Scientist: The target is a putative oxidoreductase from Pseudomonadota, and its sequence, possibly one domain of the whole protein, is MQETKTGGAVVNISSTSAVSGDGPAHYCASKAALMGLTRGMAKELAPQGIRVNTLVPGPTNTPMMQGIPQEWADAIIKGVPMGRMAEPDDIAKVAVFLASDDSGFVTGQNVAVNGGSAFL
The starting design is an antibody Fv, heavy chain H: and light chain L:, each numbered straight along its own sequence: VH: QVQLQQSDAELVKPGASVKISCKASGYTSTKNKVHWAKQKPEQGLEWIGYIDPSDGSTKYNEKFKGKATLTADKSSSTAYMQLNSLTSEDSAVYFCKRGYLDHWGQGTTLTVSS VL: DIQMTQSPASLSVSVGETVTITCRASENVNNVLAWYQQKQGKSPQLLVYAAIFLADGVPSRFSGSGSGTQYSLKINSLQSEDFGSYYCQHLRKVPYTFGGGTRLEIK

The predicted pose of the binder on its target:
């Protein structure tokens, strides 16, 4: 799990999917802990005007993912309803949104950015 | 669905050669490499090599160079592994596998006995 | 050649327990790694590919993790049908070596 602090916002990034796509099975145990931490911190820090959210990326086209056999890459993409892996920029845009005033009323949330490959 | 059918079990004498086949049914693509592996009783798996049926090119684990020869027949979707100069150390189950996601063949048991 | 060190070699566990099997590669395999299950007398079957993705039809109680040189297969809430042997294999470069295997026996 990675954490980025920007003014009055904290954006945690799930370490299990930050540089590679992960399947739904990886969300079970770590999801419960991350949801609890995100909610607890959000409640504690909200009176100070600090928002806390967690970003949960799906399969992402990273250098690590570029080295796998094409047959494996094709199978991963088949599991993504939007028909492709995320690009790093797809993830970064949501991180910026969660860190900015544009999401000023969003706190305590786990935000999945995965093209429909899993539902939280 | 691709199904890989390997040839029947073999019982052979030391010094002989054997040729094990691996036929894909319901699948005629020549894009997928055919991999071969060896498993001795109560031992792990050893990767032997692969053949690319599209052009006949091969790669071998150095341990099996000279022992194994891989060939393929595109028209029948069949890959072959020939094992030469057999000894009791070659007694094992041999598996084929096509591609990276397909199932393995059912295995071919080779017994080399004096 | 990339060496794959798999542990434990064997394990006796009860139904319902959680099991973790590990593979260590002698050099970075960049998640080009598969996990297989082999029931006695049968051929191996793919469980996990690219270190973390479940093959079709594999129950969600199985999960893969790791990167670089360290990889794990986890089985949550073990079922009686999960006993057998488990192998990792890298496919980073020839030769595509397997781990030594883990025999999972149910108490």
């Amino acid at each position: 799990m990675q954490e980025t602090k920007t003014g009055g916002a904290v954006v945690n990034i799930s370490s299990t999917s930050a540089v590679s796509g992960d399947g739904p099975a990886h969300y079970c145990a770590s999801k419960a802990a991350l949801m609890g931490l995100t909610r607890g911190m959000a409640k504690e820090l909200a009176p100070q005007g600090i928002r806390v959210n967690t970003l949960v990326p799906g399969p992402t086209n990273t250098p690590m993912m570029q080295g796998i056999p094409q047959e494996w890459a094709d199978a991963i993409i088949k599991g993504v309803p939007m028909g492709r892996m995320a690009e790093p920029d797809d993830i970064a845009k949501v991180a910026v949104f969660l860190a900015s005033d544009d999401s000023g009323f969003v706190t305590g949330q786990n935000v999945a950015v995965n093209g429909g490959s899993a539902f939280l | 669905q691709v199904q890989l059918q390997q040839s029947d079990a073999e019982l052979v004498k030391p010094g002989a050669s054997v040729k094990i086949s691996c036929k894909a049914s319901g699948y005629t693509s020549t894009k997928n490499k055919v991999h071969w592996a060896k498993q001795k009783p109560e031992q792990g798996l050893e990767w032997i090599g692969y053949i690319d049926p599209s052009d006949g090119s091969t790669k071998y684990n150095e341990k099996f160079k000279g022992k194994a020869t891989l060939t393929a027949d595109k028209s029948s979707s069949t890959a072959y592994m020939q094992l030469n100069s057999l000894t009791s150390e070659d007694s094992a189950v041999y598996f084929c596998k096509r591609g990276y996601l397909d199932h393995w063949g059912q295995g071919t048991t080779l017994t080399v006995s004096s | 050649d990339i060496q794959m060190t798999q542990s434990p070699a064997s394990l006796s566990v009860s139904v319902g327990e959680t099991v973790t099997i590990t593979c260590r590669a002698s050099e970075n395999v960049n998640n080009v790694l598969a996990w297989y299950q082999q029931k006695q007398g049968k051929s191996p079957q793919l469980l996990v590919y690219a270190a973390i993705f479940l093959a079709d039809g594999v129950p969600s109680r199985f999960s893969g993790s790791g990167s670089g040189t360290q990889y794990s297969l986890k089985i949550n809430s073990l079922q009686s049908e999960d006993f057998g042997s488990y192998y990792c294999q890298h496919l980073r470069k020839v030769p595509y070596t397997f781990g030594g295997g883990t025999r999972l026996e149910i108490k």
Nothing here is measured in a lab: the structures are modelled, and each effect is called from how well a structure prediction model rates the interface. Take L:tyrosine 49 to proline first. This framework residue, just before CDR-L2, packs against the target's Trp72, Ala75 and Ile76. Is the mutation likely to strengthen binding?

Colleague: No, it probably weakens it, and by a large margin in the predictions. The starting design stays the incumbent. The model no longer places the antibody with any confidence, so there are no new contacts to read. A likely reason is that proline gives up the broad aromatic ring that covers those three residues.

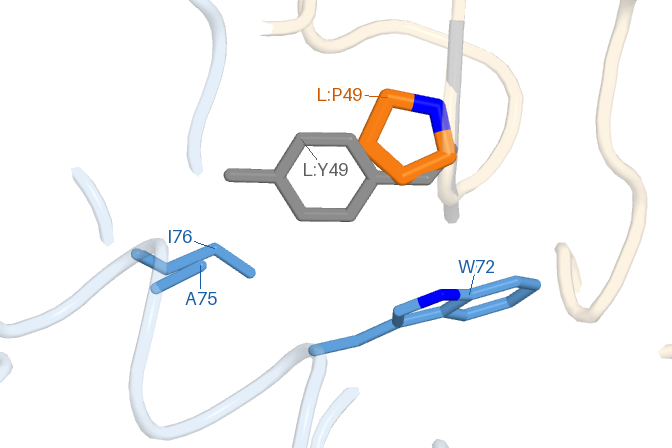
Close-up of L:tyrosine 49 to proline, laid onto the earlier design's pose, with the old side chain gray, the new one orange and the target's Trp72, Ala75 and Ile76 blue. The close-ups each come from a single predicted structure, whose polar contacts are dashed; the text follows the consensus of the predictions, so the two can differ.

Scientist: Next is H:asparagine 32 to tyrosine, in CDR-H1. The asparagine only just reaches the target's Glu71. We are deciding which designs to keep, so should this variant bind worse than the incumbent?

Colleague: No, it is predicted to bind better, and it becomes the incumbent. H:Tyr32 now packs against Glu71, and L:Phe53 picks up the target's Pro59. The larger aromatic side chain probably covers surface that asparagine leaves open.

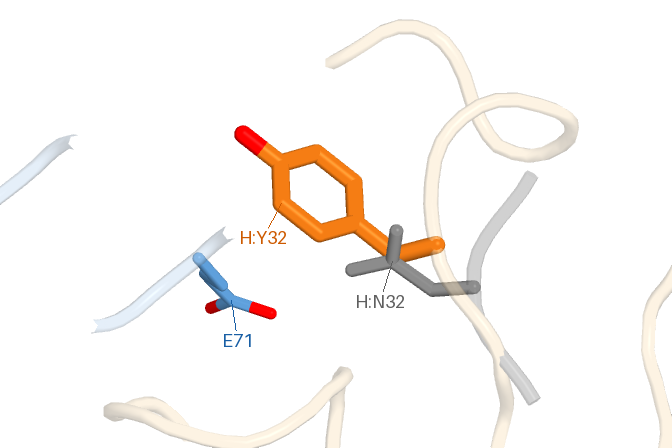
Close-up of H:asparagine 32 to tyrosine, with the target's Glu71.

Scientist: Now the same position goes from H:tyrosine 32 to arginine, a positive charge facing the negative Glu71. Rank it against the incumbent: which binds the target more strongly?

Colleague: The incumbent, by prediction; the arginine design is worse and is dropped. H:Arg32 still packs against Glu71 and even forms a salt bridge with it. But L:Val32 loses Trp72 and L:Phe53 loses Pro59, so the new charge pair may not repay what goes missing elsewhere.

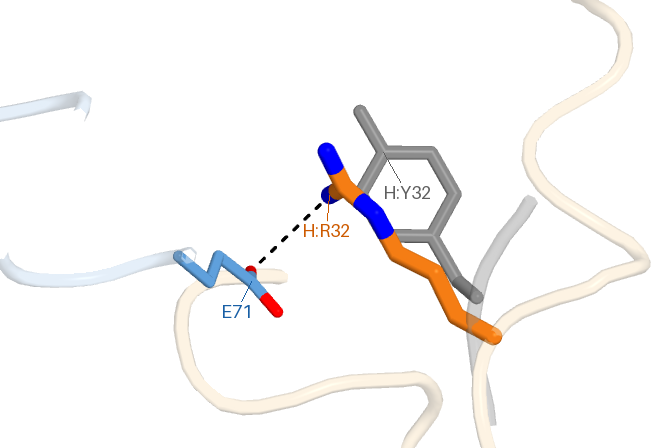
Close-up of H:tyrosine 32 to arginine, with the target's Glu71.

Scientist: This design carries three mutations: H:tyrosine 100 to leucine, H:leucine 101 to arginine and L:leucine 33 to lysine. In CDR-H3, H:Tyr100 packs on Pro69, Glu71 and Trp72, and its backbone hydrogen-bonds to Glu71 and Trp72. H:Leu101 packs on Glu71, Trp72 and Ala75, with a backbone hydrogen bond to Glu71. L:Leu33, in CDR-L1, has only slight contact with Trp72. Is the result a downgrade from the incumbent?

Colleague: Yes, a predicted downgrade, so the incumbent stays. The backbone hydrogen bonds survive, but both new H3 side chains lose their packing on Glu71. L:Lys33 touches no more than leucine did, while L:Ala50 gains Ile68. The lost packing in H3 may be the cost, though the three mutations can't be separated.

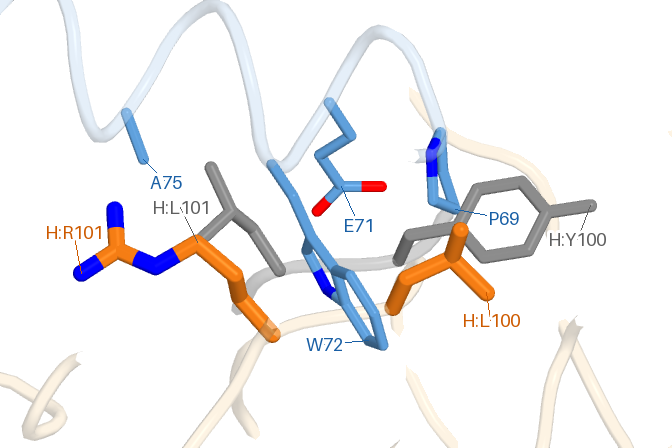
Close-up of H:tyrosine 100 to leucine and H:leucine 101 to arginine, with the target's Pro69, Glu71, Trp72 and Ala75.

Scientist: Staying in CDR-H3, consider H:glycine 99 to aspartate with H:tyrosine 100 to asparagine. The glycine grazes Glu71; the tyrosine has the packing and backbone bonds we just covered. Is the pair likely to strengthen binding?

Colleague: No, it probably weakens it severely, and the incumbent is unchanged. The model finds no dependable placement. Aspartate would bring a negative charge towards the negative Glu71, which probably hurts, but the loss of the tyrosine ring is mixed in with it.

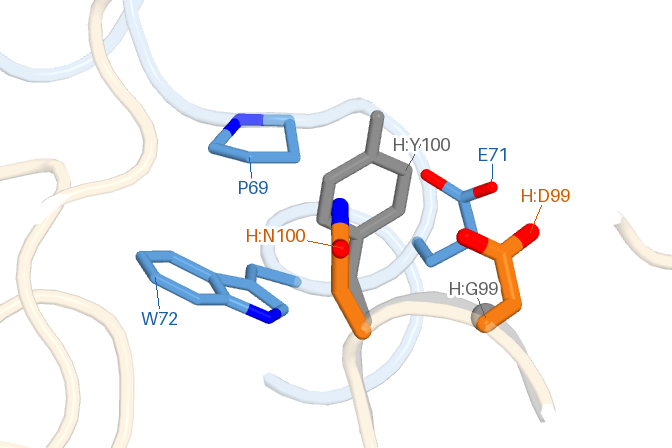
Close-up of H:tyrosine 100 to asparagine and H:glycine 99 to aspartate, with the target's Pro69, Glu71 and Trp72.

Scientist: What about H:leucine 101 to histidine alone? That leucine packs on Glu71, Trp72 and Ala75, and its backbone bonds to Glu71. Should we expect this variant to bind worse than the incumbent?

Colleague: Yes, far worse in the predictions, so it isn't kept. The modelled complex is too uncertain to give contacts. With only one mutation, the effect belongs to this position. Leucine's compact, nonpolar side chain seems to suit the spot, and histidine differs in both shape and polarity.

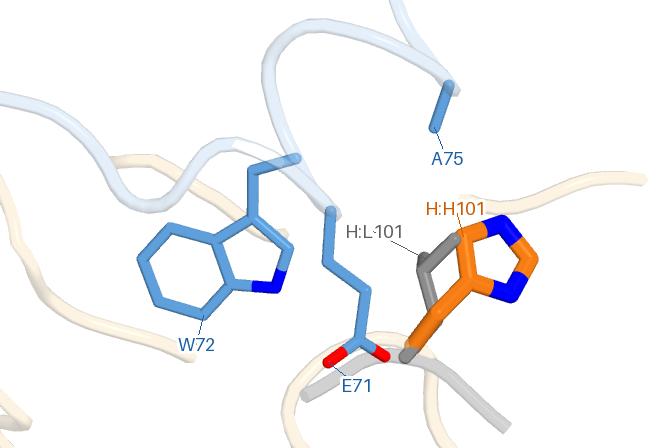
Close-up of H:leucine 101 to histidine, with the target's Glu71, Trp72 and Ala75.

Scientist: Over to CDR-L1, with L:leucine 33 to asparagine and L:alanine 34 to threonine. L:Leu33 makes slight contact with Trp72, and L:Ala34 packs on it. Which is stronger, this design or the incumbent?

Colleague: The incumbent is predicted to bind more strongly, and it stays. Both new residues keep the old contacts with Trp72, though the whole pose shifts. The contacts don't explain the drop. Both mutations put a polar side chain where a nonpolar one was, which may be part of it.

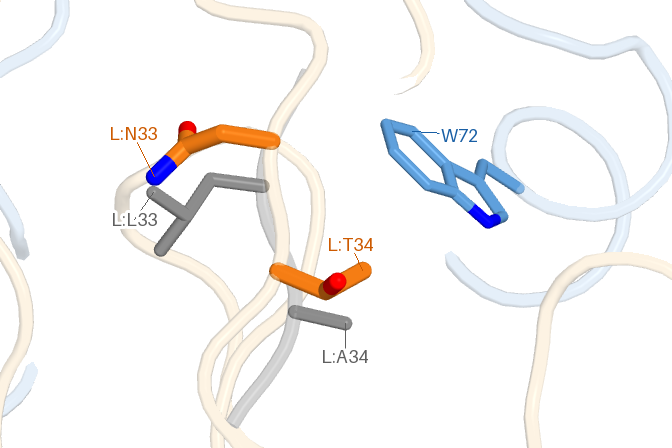
Close-up of L:alanine 34 to threonine and L:leucine 33 to asparagine, with the target's Trp72.

Scientist: Now three light-chain mutations: L:asparagine 30 to aspartate in CDR-L1, and L:isoleucine 52 to leucine and L:phenylalanine 53 to valine in CDR-L2. L:Asn30 hardly meets Met64, L:Ile52 packs on Ala18, and L:Phe53 packs on Pro59, Met65 and Ile76. Should this count as a downgrade?

Colleague: No, essentially a lateral move by prediction, so the incumbent is retained. L:Val53 keeps only Ile76, L:Leu52 moves to Ser20, and L:Asp30 remains marginal. The pose shifts, and L:Ser60 gains Ala25. Gains may be offsetting losses, but the individual effects are hidden.

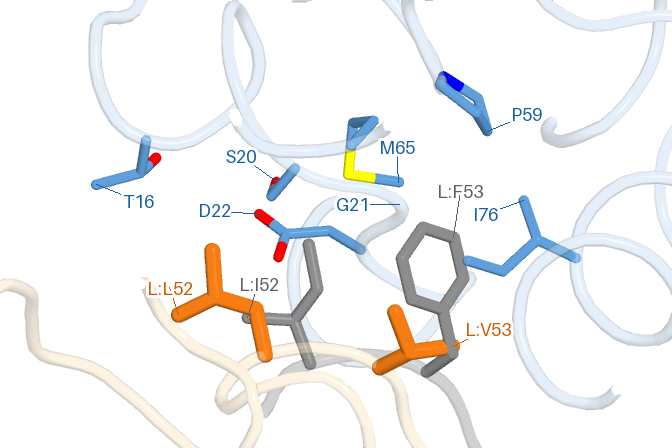
Close-up of L:phenylalanine 53 to valine and L:isoleucine 52 to leucine, with the target's Thr16, Ser20, Gly21, Asp22, Pro59, Met65 and Ile76.

Scientist: Here H:tyrosine 32 to arginine returns, joined by H:tyrosine 100 to alanine and L:leucine 91 to aspartate. H:Tyr32 packs on Glu71, H:Tyr100 holds Pro69, Glu71 and Trp72, and L:Leu91, in CDR-L3, packs on Trp72. Is the combination likely to strengthen binding?

Colleague: No, it probably weakens it greatly, and the incumbent holds. No trustworthy pose comes out. The arginine alone was a smaller predicted loss, so the other two probably add to the damage. Each takes nonpolar surface away from the area around Trp72.

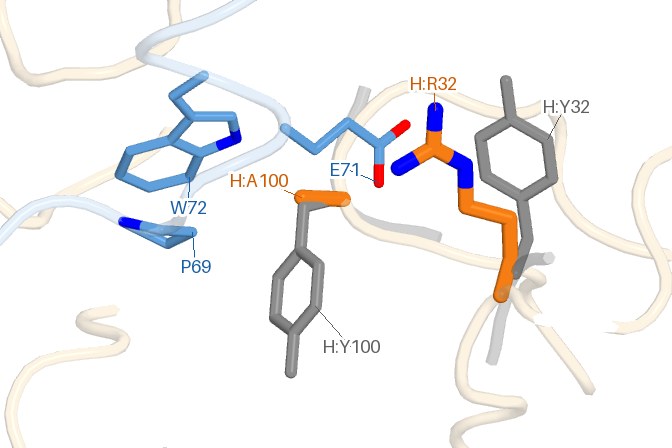
Close-up of H:tyrosine 100 to alanine and H:tyrosine 32 to arginine, with the target's Pro69, Glu71 and Trp72.

Scientist: Another triple: H:leucine 101 to phenylalanine, L:asparagine 30 to methionine and L:leucine 91 to methionine. H:Leu101 sits on Glu71, Trp72 and Ala75, L:Asn30 is marginal near Met64, and L:Leu91 packs on Trp72. Would this bind worse than the incumbent?

Colleague: Yes, much worse by prediction, and it goes no further. Again the model can't settle on a placement. Phenylalanine is nonpolar like leucine but larger and flat, so it may not fit at H:101. The two methionines could also contribute.

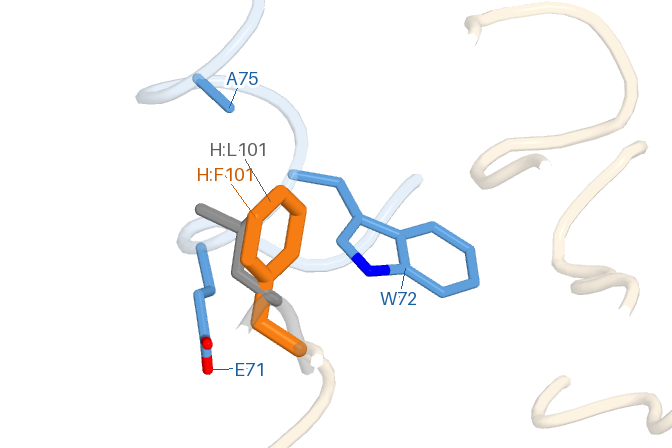
Close-up of H:leucine 101 to phenylalanine, with the target's Glu71, Trp72 and Ala75.

Scientist: A single mutation now, L:leucine 33 to isoleucine, at the position that only skims Trp72. Which ranks higher, variant or incumbent?

Colleague: Neither; they look equivalent in the predictions, so the incumbent is kept. L:Ile33 touches Trp72 as lightly as before. The pose shifts and L:Phe53 loses Pro59. Leucine and isoleucine are close in size and both nonpolar, which fits a neutral result.

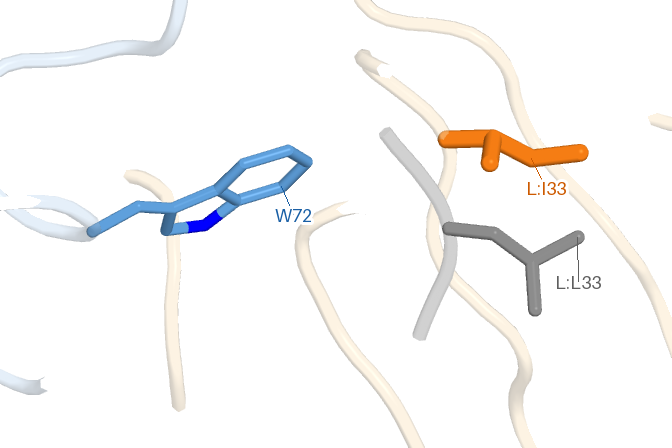
Close-up of L:leucine 33 to isoleucine, with the target's Trp72.

Scientist: Next, L:leucine 33 to phenylalanine with L:phenylalanine 53 to tyrosine. L:Leu33 is as just described, and L:Phe53 packs on Pro59, Met65 and Ile76. Is this a downgrade from the incumbent?

Colleague: No, a predicted upgrade, and it becomes the incumbent. Yet the contacts don't show why: L:Phe33 still only skims Trp72, L:Tyr53 keeps Met65 and Ile76 but gives up Pro59, and L:Ile52 loses Ala18. Tyrosine does keep an aromatic ring at L:53 while adding a polar group. Which mutation helps is unresolved.

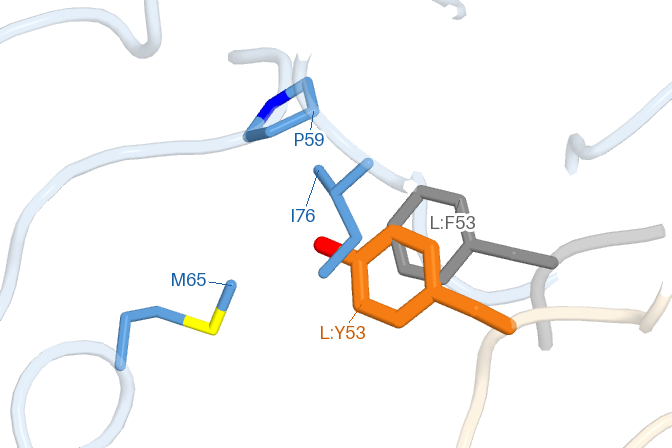
Close-up of L:phenylalanine 53 to tyrosine, with the target's Pro59, Met65 and Ile76.

Scientist: Then L:leucine 91 to valine by itself, where the leucine packs on Trp72. Is it likely to strengthen binding?

Colleague: No, probably neutral, so the incumbent remains. L:Val91 packs on Pro69 as well as Trp72, and L:Ile52 regains Ala18. Against that, the pose shifts, H:Leu101 loses its backbone bond to Glu71, L:Asn31 loses Met64 and L:Val32 loses Pro69. Valine is a little smaller but still nonpolar, so the modest effect is plausible.

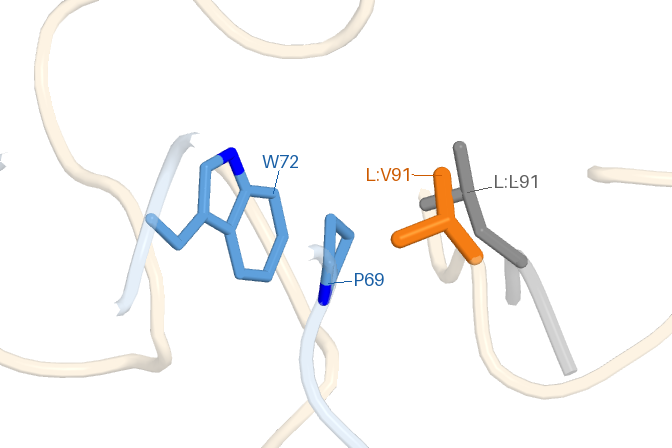
Close-up of L:leucine 91 to valine, with the target's Pro69 and Trp72.

Scientist: Consider H:glycine 99 to threonine together with L:asparagine 31 to threonine. The glycine has faint contact with Glu71, and L:Asn31, in CDR-L1, packs on Met64. Should this variant bind worse than the incumbent?

Colleague: Yes, far worse by prediction, and the incumbent stands. Both threonines keep the contacts of the residues they replace. H:Leu101 loses its backbone bond to Glu71, but the L:Val91 design lost that too without a predicted penalty, so it can't be the whole story. Any side chain at H:99 adds bulk that glycine lacks, which may matter, though L:Thr31 isn't ruled out.

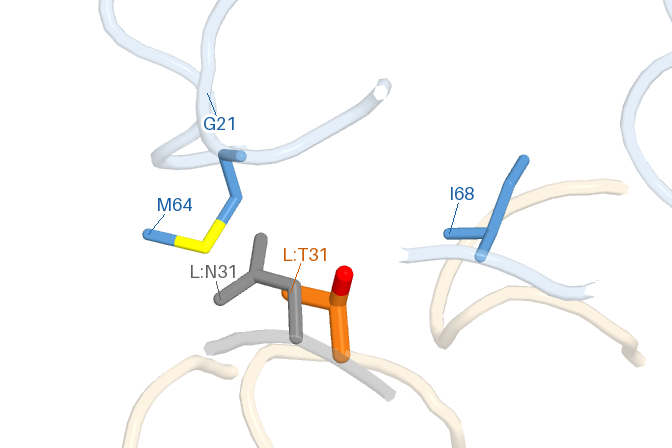
Close-up of L:asparagine 31 to threonine, with the target's Gly21, Met64 and Ile68.

Scientist: Now L:asparagine 30 to glycine, L:leucine 91 to valine and L:arginine 92 to lysine. L:Asn30 is marginal near Met64, L:Leu91 packs on Trp72, and L:Arg92, in CDR-L3, has no steady contact with the target. Which is stronger, this or the incumbent?

Colleague: The variant appears stronger in the predictions and becomes the incumbent. L:Lys92 hydrogen-bonds through its side chain to the backbone of Gln66, and L:Val91 packs on Pro69 and Trp72. L:Asn31 gains a backbone-to-backbone bond with Met64 and packing on Met65. L:Val32 moves to Gly67, losing Pro69 and Trp72, and H:Leu101 loses its backbone bond to Glu71. L:Gly30 is still marginal. The new polar contacts may explain the gain. Valine 91 alone looked neutral, so the benefit probably needs at least one of the other mutations.

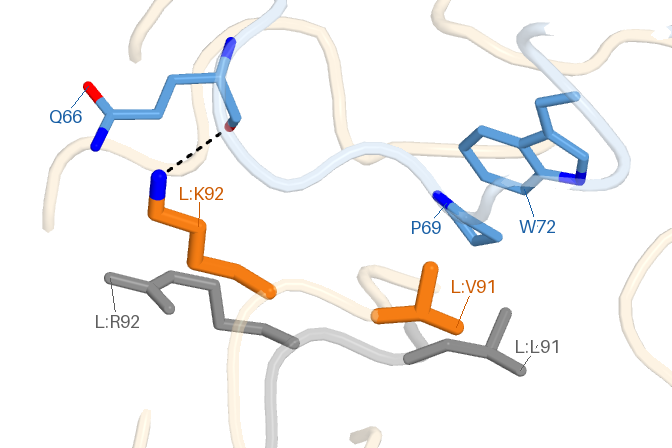
Close-up of L:leucine 91 to valine and L:arginine 92 to lysine, with the target's Gln66, Pro69 and Trp72.

Scientist: Which design finishes best?

Colleague: That last one, predicted to be far better than the starting design, with moderate confidence in its interface. Its sequence is VH: QVQLQQSDAELVKPGASVKISCKASGYTSTKYKVHWAKQKPEQGLEWIGYIDPSDGSTKYNEKFKGKATLTADKSSSTAYMQLNSLTSEDSAVYFCKRGYLDHWGQGTTLTVSS VL: DIQMTQSPASLSVSVGETVTITCRASENVGNVFAWYQQKQGKSPQLLVYAAIYLADGVPSRFSGSGSGTQYSLKINSLQSEDFGSYYCQHVKKVPYTFGGGTRLEIK

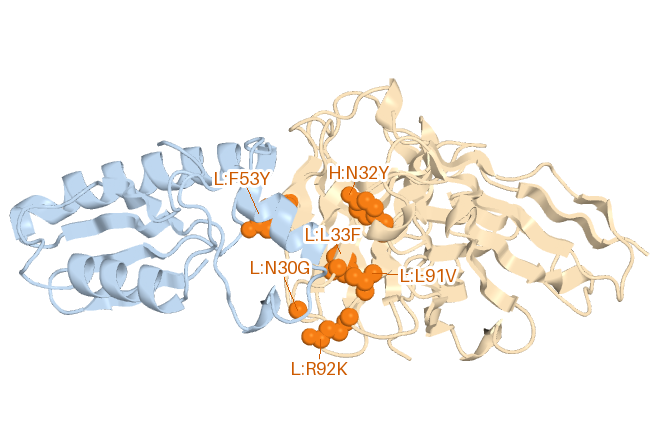
The whole final complex, target pale blue and binder pale orange, with the side chains that differ from the start as orange spheres.

Scientist: So what does this target want from a binder?

Colleague: The predictions favor a nonpolar, partly aromatic surface built around the target's Trp72, with Glu71 beside it. Keep L:Tyr49, whose ring covers Trp72, Ala75 and Ile76, and keep leucine at H:101, where histidine alone is predicted to be very costly. Keep H:Tyr100 too; every replacement looked worse, though always in company. H:99 seems to want glycine, with the same caveat.

At H:32, tyrosine is favored over both asparagine and arginine, so a salt bridge to Glu71 isn't enough by itself. L:91 accepts leucine or valine. L:33 tolerates nonpolar side chains, while the designs with polar ones there fared worse, always alongside other mutations. An aromatic residue at L:53 is a reasonable choice, and lysine at L:92 can reach the backbone of Gln66, but neither has been isolated.

Avoid adding negative charge near Glu71, and avoid trading nonpolar surface around Trp72 for polar groups. Above all, don't judge a mutation by its own contacts alone: several of these shift the pose and change contacts elsewhere.